# Designing an antibody against a Csx3 family protein

This site on a bacterial CRISPR-associated protein of the Csx3 family mixes acidic, basic and nonpolar side chains, many of them on loops. A binder has to fit that uneven surface while making up for the water it strips from charged groups.

Target sequence: MVRFEVKELSEIDATLVEFEIVDGVLSVEEGFSIELPEVPFDKGVILSGRGPIWFYGRLLHAYHPSRWVAVFDPRLGAVVVASHWRGVSEGTVIPREKLR

Starting antibody Fv: VH: EVQLVQSGAEVKKPGASVKVSCKASGYDFTDSTFHWVRQAPGQGLEWIGGISLFFRGTYYRRKFQGRVTMTADTSTSTVYMELSSLRSEDTAVYYCARSKGLFPRGRGGFQYWGQGTLVTVSS VL: DVQVTQSPSSLSASVGDRVTITCRSSQSLLSSSGINYLSWYLHKPGKAPQLLIYDASNRASGVPDRFSGSGSGTDFTLTISSLQPEDFATYYCLQSKSDDLTFGQGTKVEIK

Nothing here is measured in a lab: both the structures and the effects of the swaps are computed predictions. HC and LC mark the antibody's heavy and light chains, and numbering runs sequentially along each chain. Each design is compared with the parent sequence, the best one up to that point.

## Design 1

Problem: What does HC R107N, in CDR-H3, do to binding?

Solution: It is predicted to improve binding. HC Arg107 hydrogen-bonds to the backbone of target Ser10, whereas asparagine makes no lasting contact. LC contacts with target Pro40 and Asp13 also disappear, so the contacts do not explain the gain. The swap enters the parent sequence.

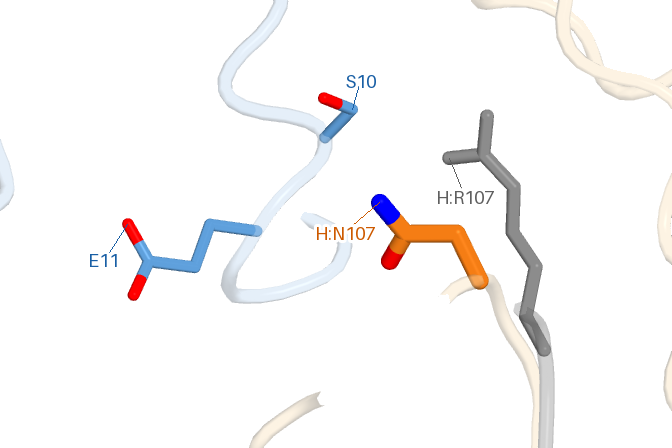
HC R107N beside target Ser10 and Glu11, with the old side chain gray, the new one orange and target residues blue. Each close-up shows one of several predicted models, with close polar atoms joined by dashes; the text counts only contacts that most of the models share.

## Design 2

Problem: How does the antibody fare with HC R56W and T58L in CDR-H2, plus LC S32I and S33M in CDR-L1?

Solution: Predicted binding is severely impaired, and no reliable complex emerges. In the parent sequence, HC Arg56 hydrogen-bonds to target Ser89, Glu90 and Gly91, and HC Thr58 pairs backbones with target Arg86 and Gly87. LC Ser32 bonds to target Lys43, which LC Ser33 only grazes. Larger nonpolar residues may suit these polar contacts poorly, but no one swap can be blamed. All are discarded.

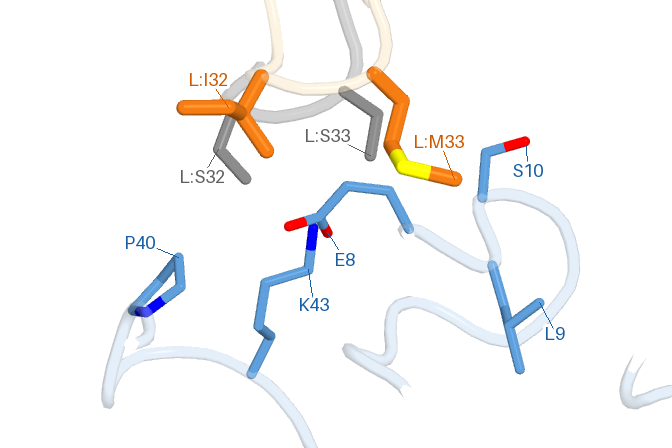
LC S32I and S33M, laid onto the earlier pose, with target Glu8, Ser10, Pro40 and Lys43.

## Design 3

Problem: What follows from HC R56G alone?

Solution: The swap is predicted to impair binding greatly and is dropped. Glycine cannot replace the arginine side chain's hydrogen bonds to the backbone of target Glu90 and Gly91, and it may loosen the CDR-H2 backbone that meets target Ser89. Both explanations are inferences, since the variant has no dependable modelled position.

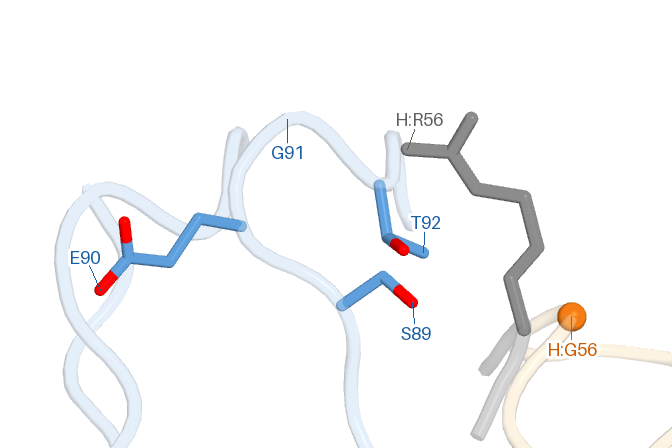
HC R56G with target Ser89, Glu90, Gly91 and Thr92.

## Design 4

Problem: What is the effect of HC F55D, one position earlier in CDR-H2?

Solution: A large impairment of binding is predicted, and the antibody can no longer be placed reliably. HC Phe55 rests against target Ile12 and Val88 while its backbone bonds to target Ser89 and Thr92. Aspartate probably sacrifices that packing and brings a charge into nonpolar surroundings. Phenylalanine stays.

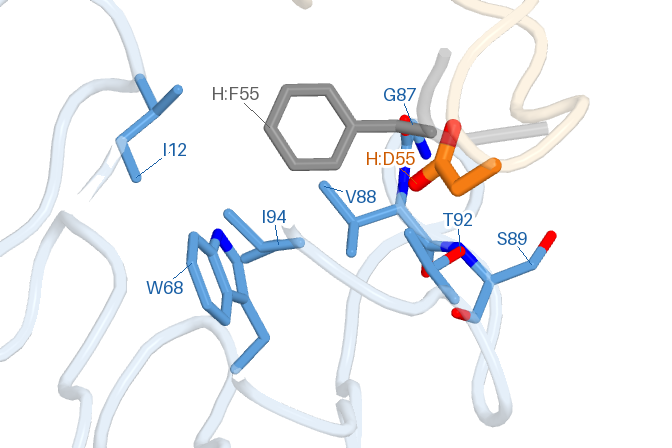
HC F55D, laid onto the earlier pose, with target Ile12, Trp68, Val88, Ser89 and Thr92.

## Design 5

Problem: What happens when HC S52N in CDR-H2 is paired with LC S31G in CDR-L1?

Solution: Together they are predicted to improve binding. HC residue 52 only brushes target Gly87 before and after, while LC residue 31 gains a faint contact with target Asp42. Elsewhere, HC Phe55 shifts from target Ile12 to Trp68, and HC Asp31 forms a salt bridge with target Lys98, though it also nears the like-charged target Glu11. The benefit may be indirect and cannot be assigned to either swap. Both carry forward.

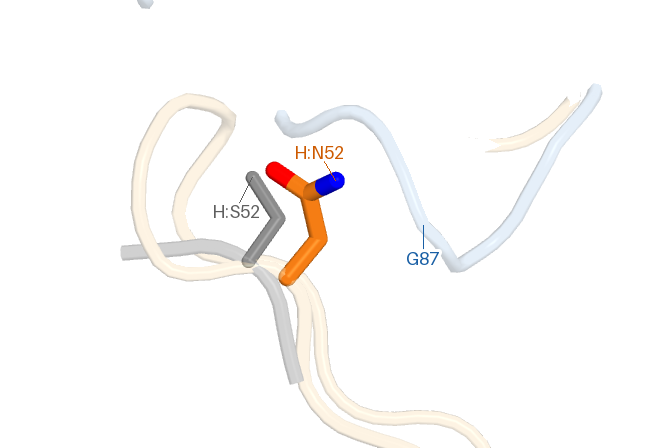
HC S52N beside target Gly87.

## Design 6

Problem: How does binding respond to HC F54S in CDR-H2?

Solution: It is predicted to be strongly impaired, with no trustworthy bound structure. The HC Phe54 ring lies against target Ile94, Pro95 and Lys98. Small, polar serine presumably cannot cover this largely hydrocarbon surface. The parent sequence stands.

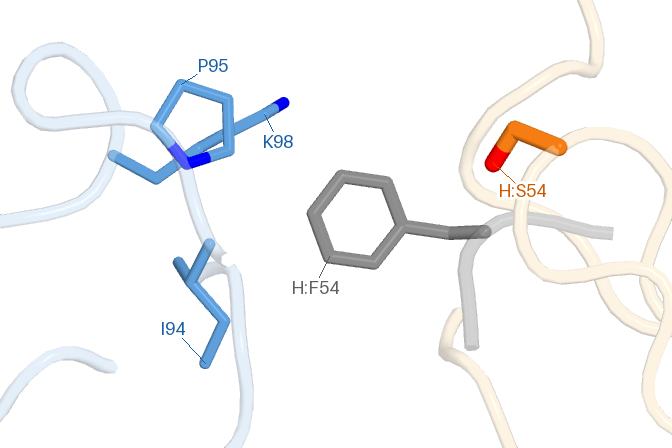
HC F54S, laid onto the earlier pose, with target Ile94, Pro95 and Lys98.

## Design 7

Problem: What comes of HC F103L in CDR-H3?

Solution: Leucine is predicted to impair binding. HC Phe103 contacts target Trp85, whereas leucine settles against target Glu11 and Ile12. HC Tyr59 also loses its packing with target Arg86, although LC Asp99 gains a salt bridge to target Arg67. A flat aromatic ring may fill this space better than a branched chain. The swap is not kept.

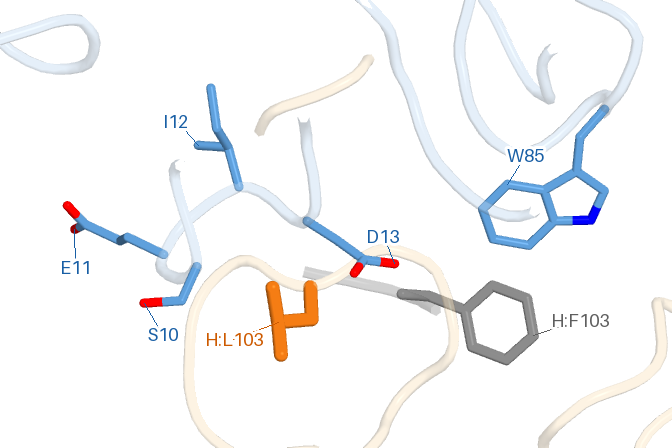
HC F103L with target Glu11, Ile12, Asp13 and Trp85.

## Design 8

Problem: What does the neighboring CDR-H3 swap HC P104T do?

Solution: Predicted binding is essentially unchanged. Proline only skims target Asp13, while threonine hydrogen-bonds to target Arg67 and leans on target Trp85. However, HC Phe54 loses target Ile94, and HC Phe55 loses its backbone bonds to target Ser89 and Thr92. Gains in one loop may cancel losses in the other. The parent sequence is retained.

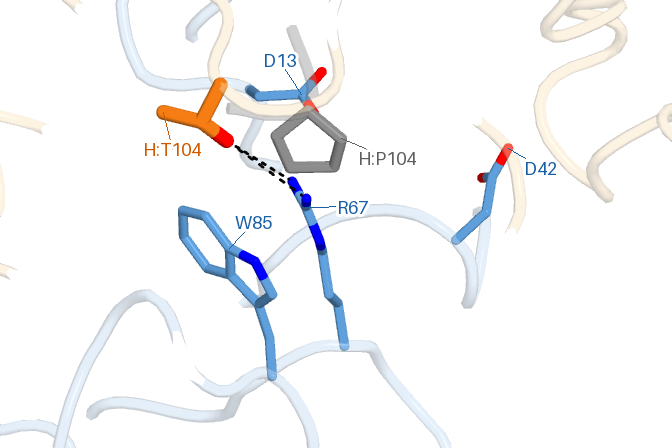
HC P104T with target Asp13, Asp42, Arg67 and Trp85.

## Design 9

Problem: What results from the CDR-H2 reversion HC N52S together with HC F103Y, P104T and R105Q in CDR-H3?

Solution: The combination is predicted to improve binding. HC Tyr103 leaves target Trp85 for Glu11 and Ile12 and adds a hydrogen bond to target Lys98. HC Gln105 bonds to and packs against target Trp85, where arginine had only grazed target Asp13. HC Thr104 now rests on that aspartate, and HC Ser52 remains marginal at target Gly87.

Tyrosine offers both a ring and a hydroxyl, and neutral glutamine may sit more easily than arginine near target Arg67, but their individual contributions are unresolved. All four swaps join the parent sequence.

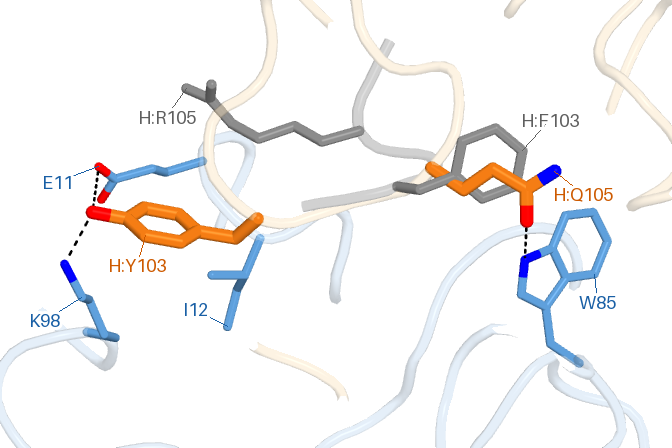
HC R105Q and F103Y, with the old binder laid onto the new pose, beside target Glu11, Ile12, Trp85 and Lys98.

## Design 10

Problem: How do HC T104N in CDR-H3, LC S32V in CDR-L1, and LC K97D and D99L in CDR-L3 act together?

Solution: They are predicted to impair binding severely, leaving the bound arrangement uncertain. In the parent sequence, HC Thr104 contacts target Asp13, LC Ser32 bonds to target Phe41 and Asp42, and the LC Lys97 backbone bonds to target Arg67. LC Asp99 lies against target Trp85 and forms a salt bridge with target Arg86. Valine lacks the hydroxyl and leucine the charge, which are plausible but unseparated causes. None of the swaps is kept.

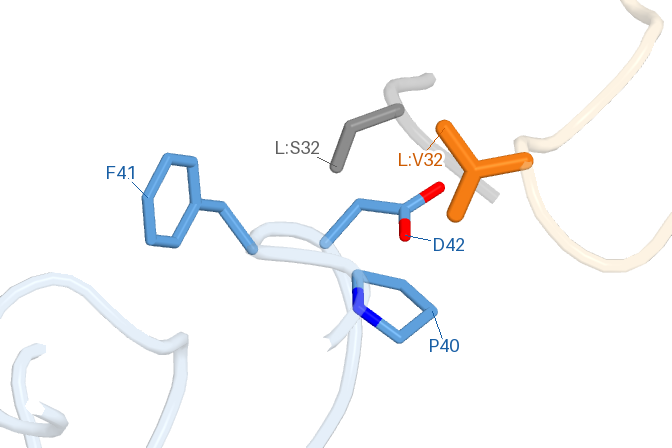
LC S32V with target Pro40, Phe41 and Asp42.

## Design 11

Problem: What is the outcome of LC G31Y in CDR-L1?

Solution: Binding is predicted to be greatly impaired. Glycine hardly reaches target Asp42, whereas tyrosine packs against target Asp13 and Asp42 and hydrogen-bonds to both, as well as to target Arg67. Yet LC Ser32 loses its bond to target Phe41, LC Ser33 leaves target Pro40, and HC Phe55 leaves target Ile94. The bulky ring may win its contacts by displacing more valuable ones. Glycine stays.

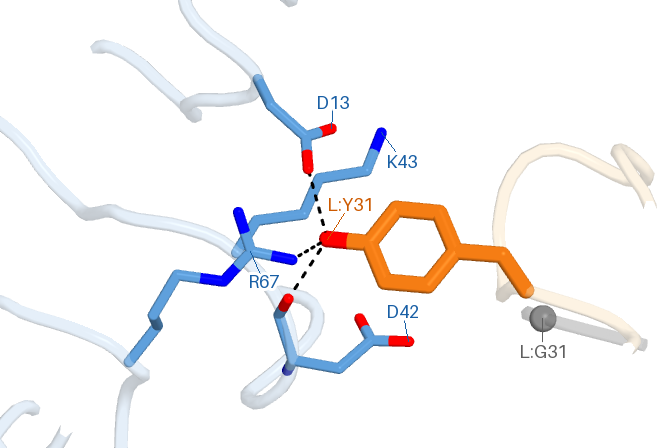
LC G31Y, with the old binder laid onto the new pose, beside target Asp13, Asp42, Lys43 and Arg67.

## Design 12

Problem: What happens with HC D31L in CDR-H1, HC F54V and Y59W in CDR-H2, and LC S33E in CDR-L1?

Solution: The prediction is a major impairment of binding, without a credible docked structure. HC Leu31 cannot keep the aspartate's salt bridge to target Lys98, and HC Val54 lacks the ring that covers target Ile12, Ile94, Pro95 and Lys98. HC Trp59 adds bulk where tyrosine meets target Arg86 and Gly87. LC Glu33 puts an acid where serine bonds to target Asp42, inviting repulsion. Any of these could contribute, and the set is dropped.

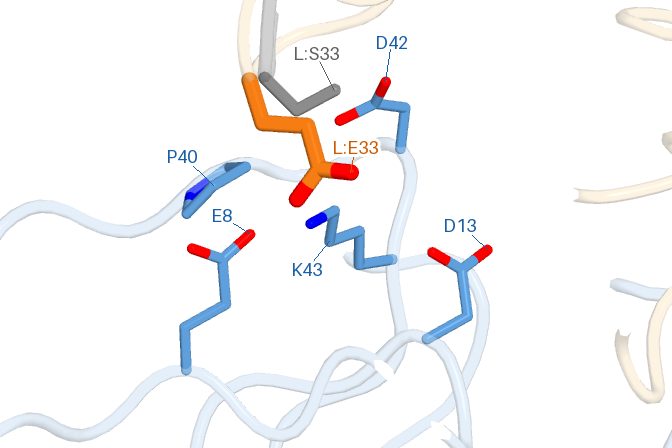
LC S33E, laid onto the earlier pose, with target Pro40, Asp42 and Lys43.

## Design 13

Problem: How does a design with HC T58I in CDR-H2, HC Y103R in CDR-H3, and LC S32T and S33A in CDR-L1 compare?

Solution: It is predicted to impair binding sharply. HC Arg103 exchanges tyrosine's contacts with target Glu11, Ile12 and Lys98 for ones with target Ser10 and Asp13. LC Thr32 still bonds to target Asp42 and meets Pro40, but loses the bond to Phe41. LC Ala33 gives up serine's bonds to target Asp42, while HC residue 58 stays marginal at target Arg86. The lost hydrogen bonds may matter, though no swap is isolated. The parent sequence is unchanged.

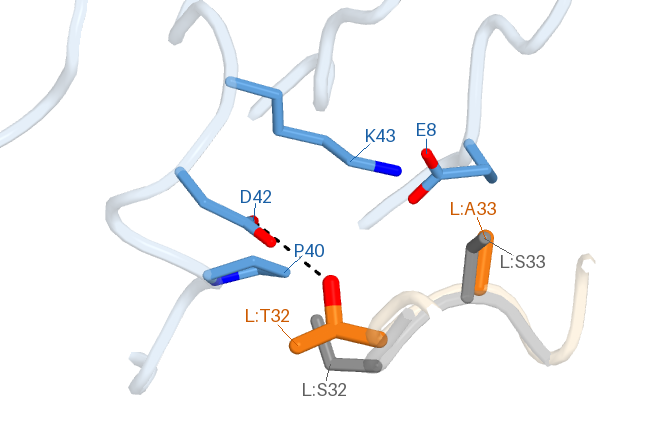
LC S32T and S33A, with the old binder laid onto the new pose, beside target Glu8, Pro40, Asp42 and Lys43.

## Design 14

Problem: What does LC S33N do on its own?

Solution: This swap is predicted to impair binding. LC Ser33 fits against target Pro40 and Lys43 and bonds to target Asp42 through both backbone and side chain. Asparagine holds none of these contacts, suggesting that this CDR-L1 position needs serine's compact shape as well as polarity. Serine is retained.

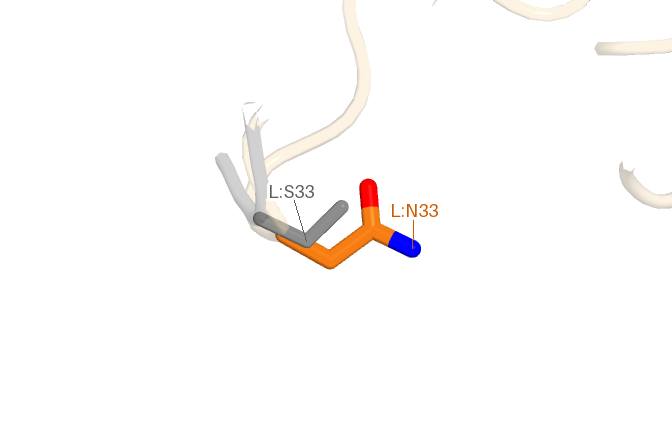
LC S33N, with the old binder laid onto the new pose and no target residue near enough to draw.

## Design 15

Problem: How does LC S96M in CDR-L3 affect binding?

Solution: Methionine is predicted to improve binding. Like serine, it makes only glancing contact with target Arg67 and Trp85. HC Gln105, however, gains a backbone bond to target Asp13 and packing against target Trp68, while HC Asp31 loses its salt bridge to target Lys98. The swap may act indirectly by adjusting CDR-H3, and it is kept.

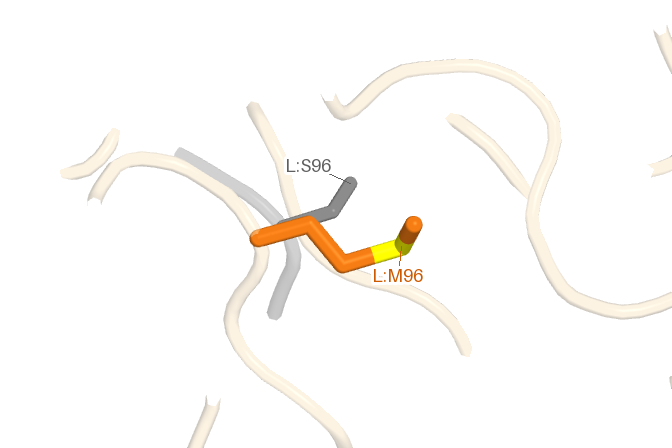
LC S96M, with no target residue near enough to draw.

## What this target wants from a binder

Design 15 is the best overall, with predicted binding far better than at the start. It carries HC F103Y, P104T, R105Q and R107N, and LC S31G and S96M.

Final sequence: VH: EVQLVQSGAEVKKPGASVKVSCKASGYDFTDSTFHWVRQAPGQGLEWIGGISLFFRGTYYRRKFQGRVTMTADTSTSTVYMELSSLRSEDTAVYYCARSKGLYTQGNGGFQYWGQGTLVTVSS VL: DVQVTQSPSSLSASVGDRVTITCRSSQSLLGSSGINYLSWYLHKPGKAPQLLIYDASNRASGVPDRFSGSGSGTDFTLTISSLQPEDFATYYCLQMKSDDLTFGQGTKVEIK

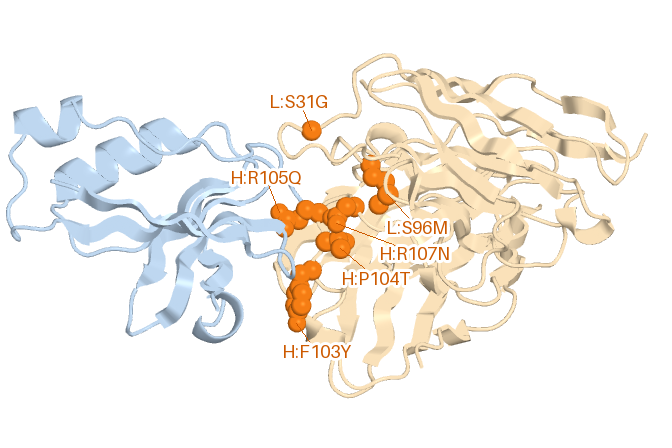
The whole final complex, with the target pale blue, the binder pale orange and side chains that differ from the start as orange spheres.

In CDR-H2, the predictions favor aromatic rings at HC Phe54 and Phe55, covering target Trp68, Val88, Ile94 and Pro95, with HC Arg56 bonding to the adjacent target backbone. In CDR-H3, they favor aromatic HC Tyr103 beside target Ile12 and Lys98 and neutral, polar HC Gln105 beside target Trp68 and Trp85, although these two are supported only as part of a group.

On the light chain, they favor a small residue at LC position 31, hydroxyls at LC Ser32 and Ser33 for target Asp42, and methionine at LC position 96. Acidic LC Asp99 complements target Arg86, but it and LC Ser32 are never tested alone.

The predictions argue against small or polar replacements for the CDR-H2 rings, removing the HC Arg56 side chain, and crowding CDR-L1, even when the larger residue makes new contacts of its own.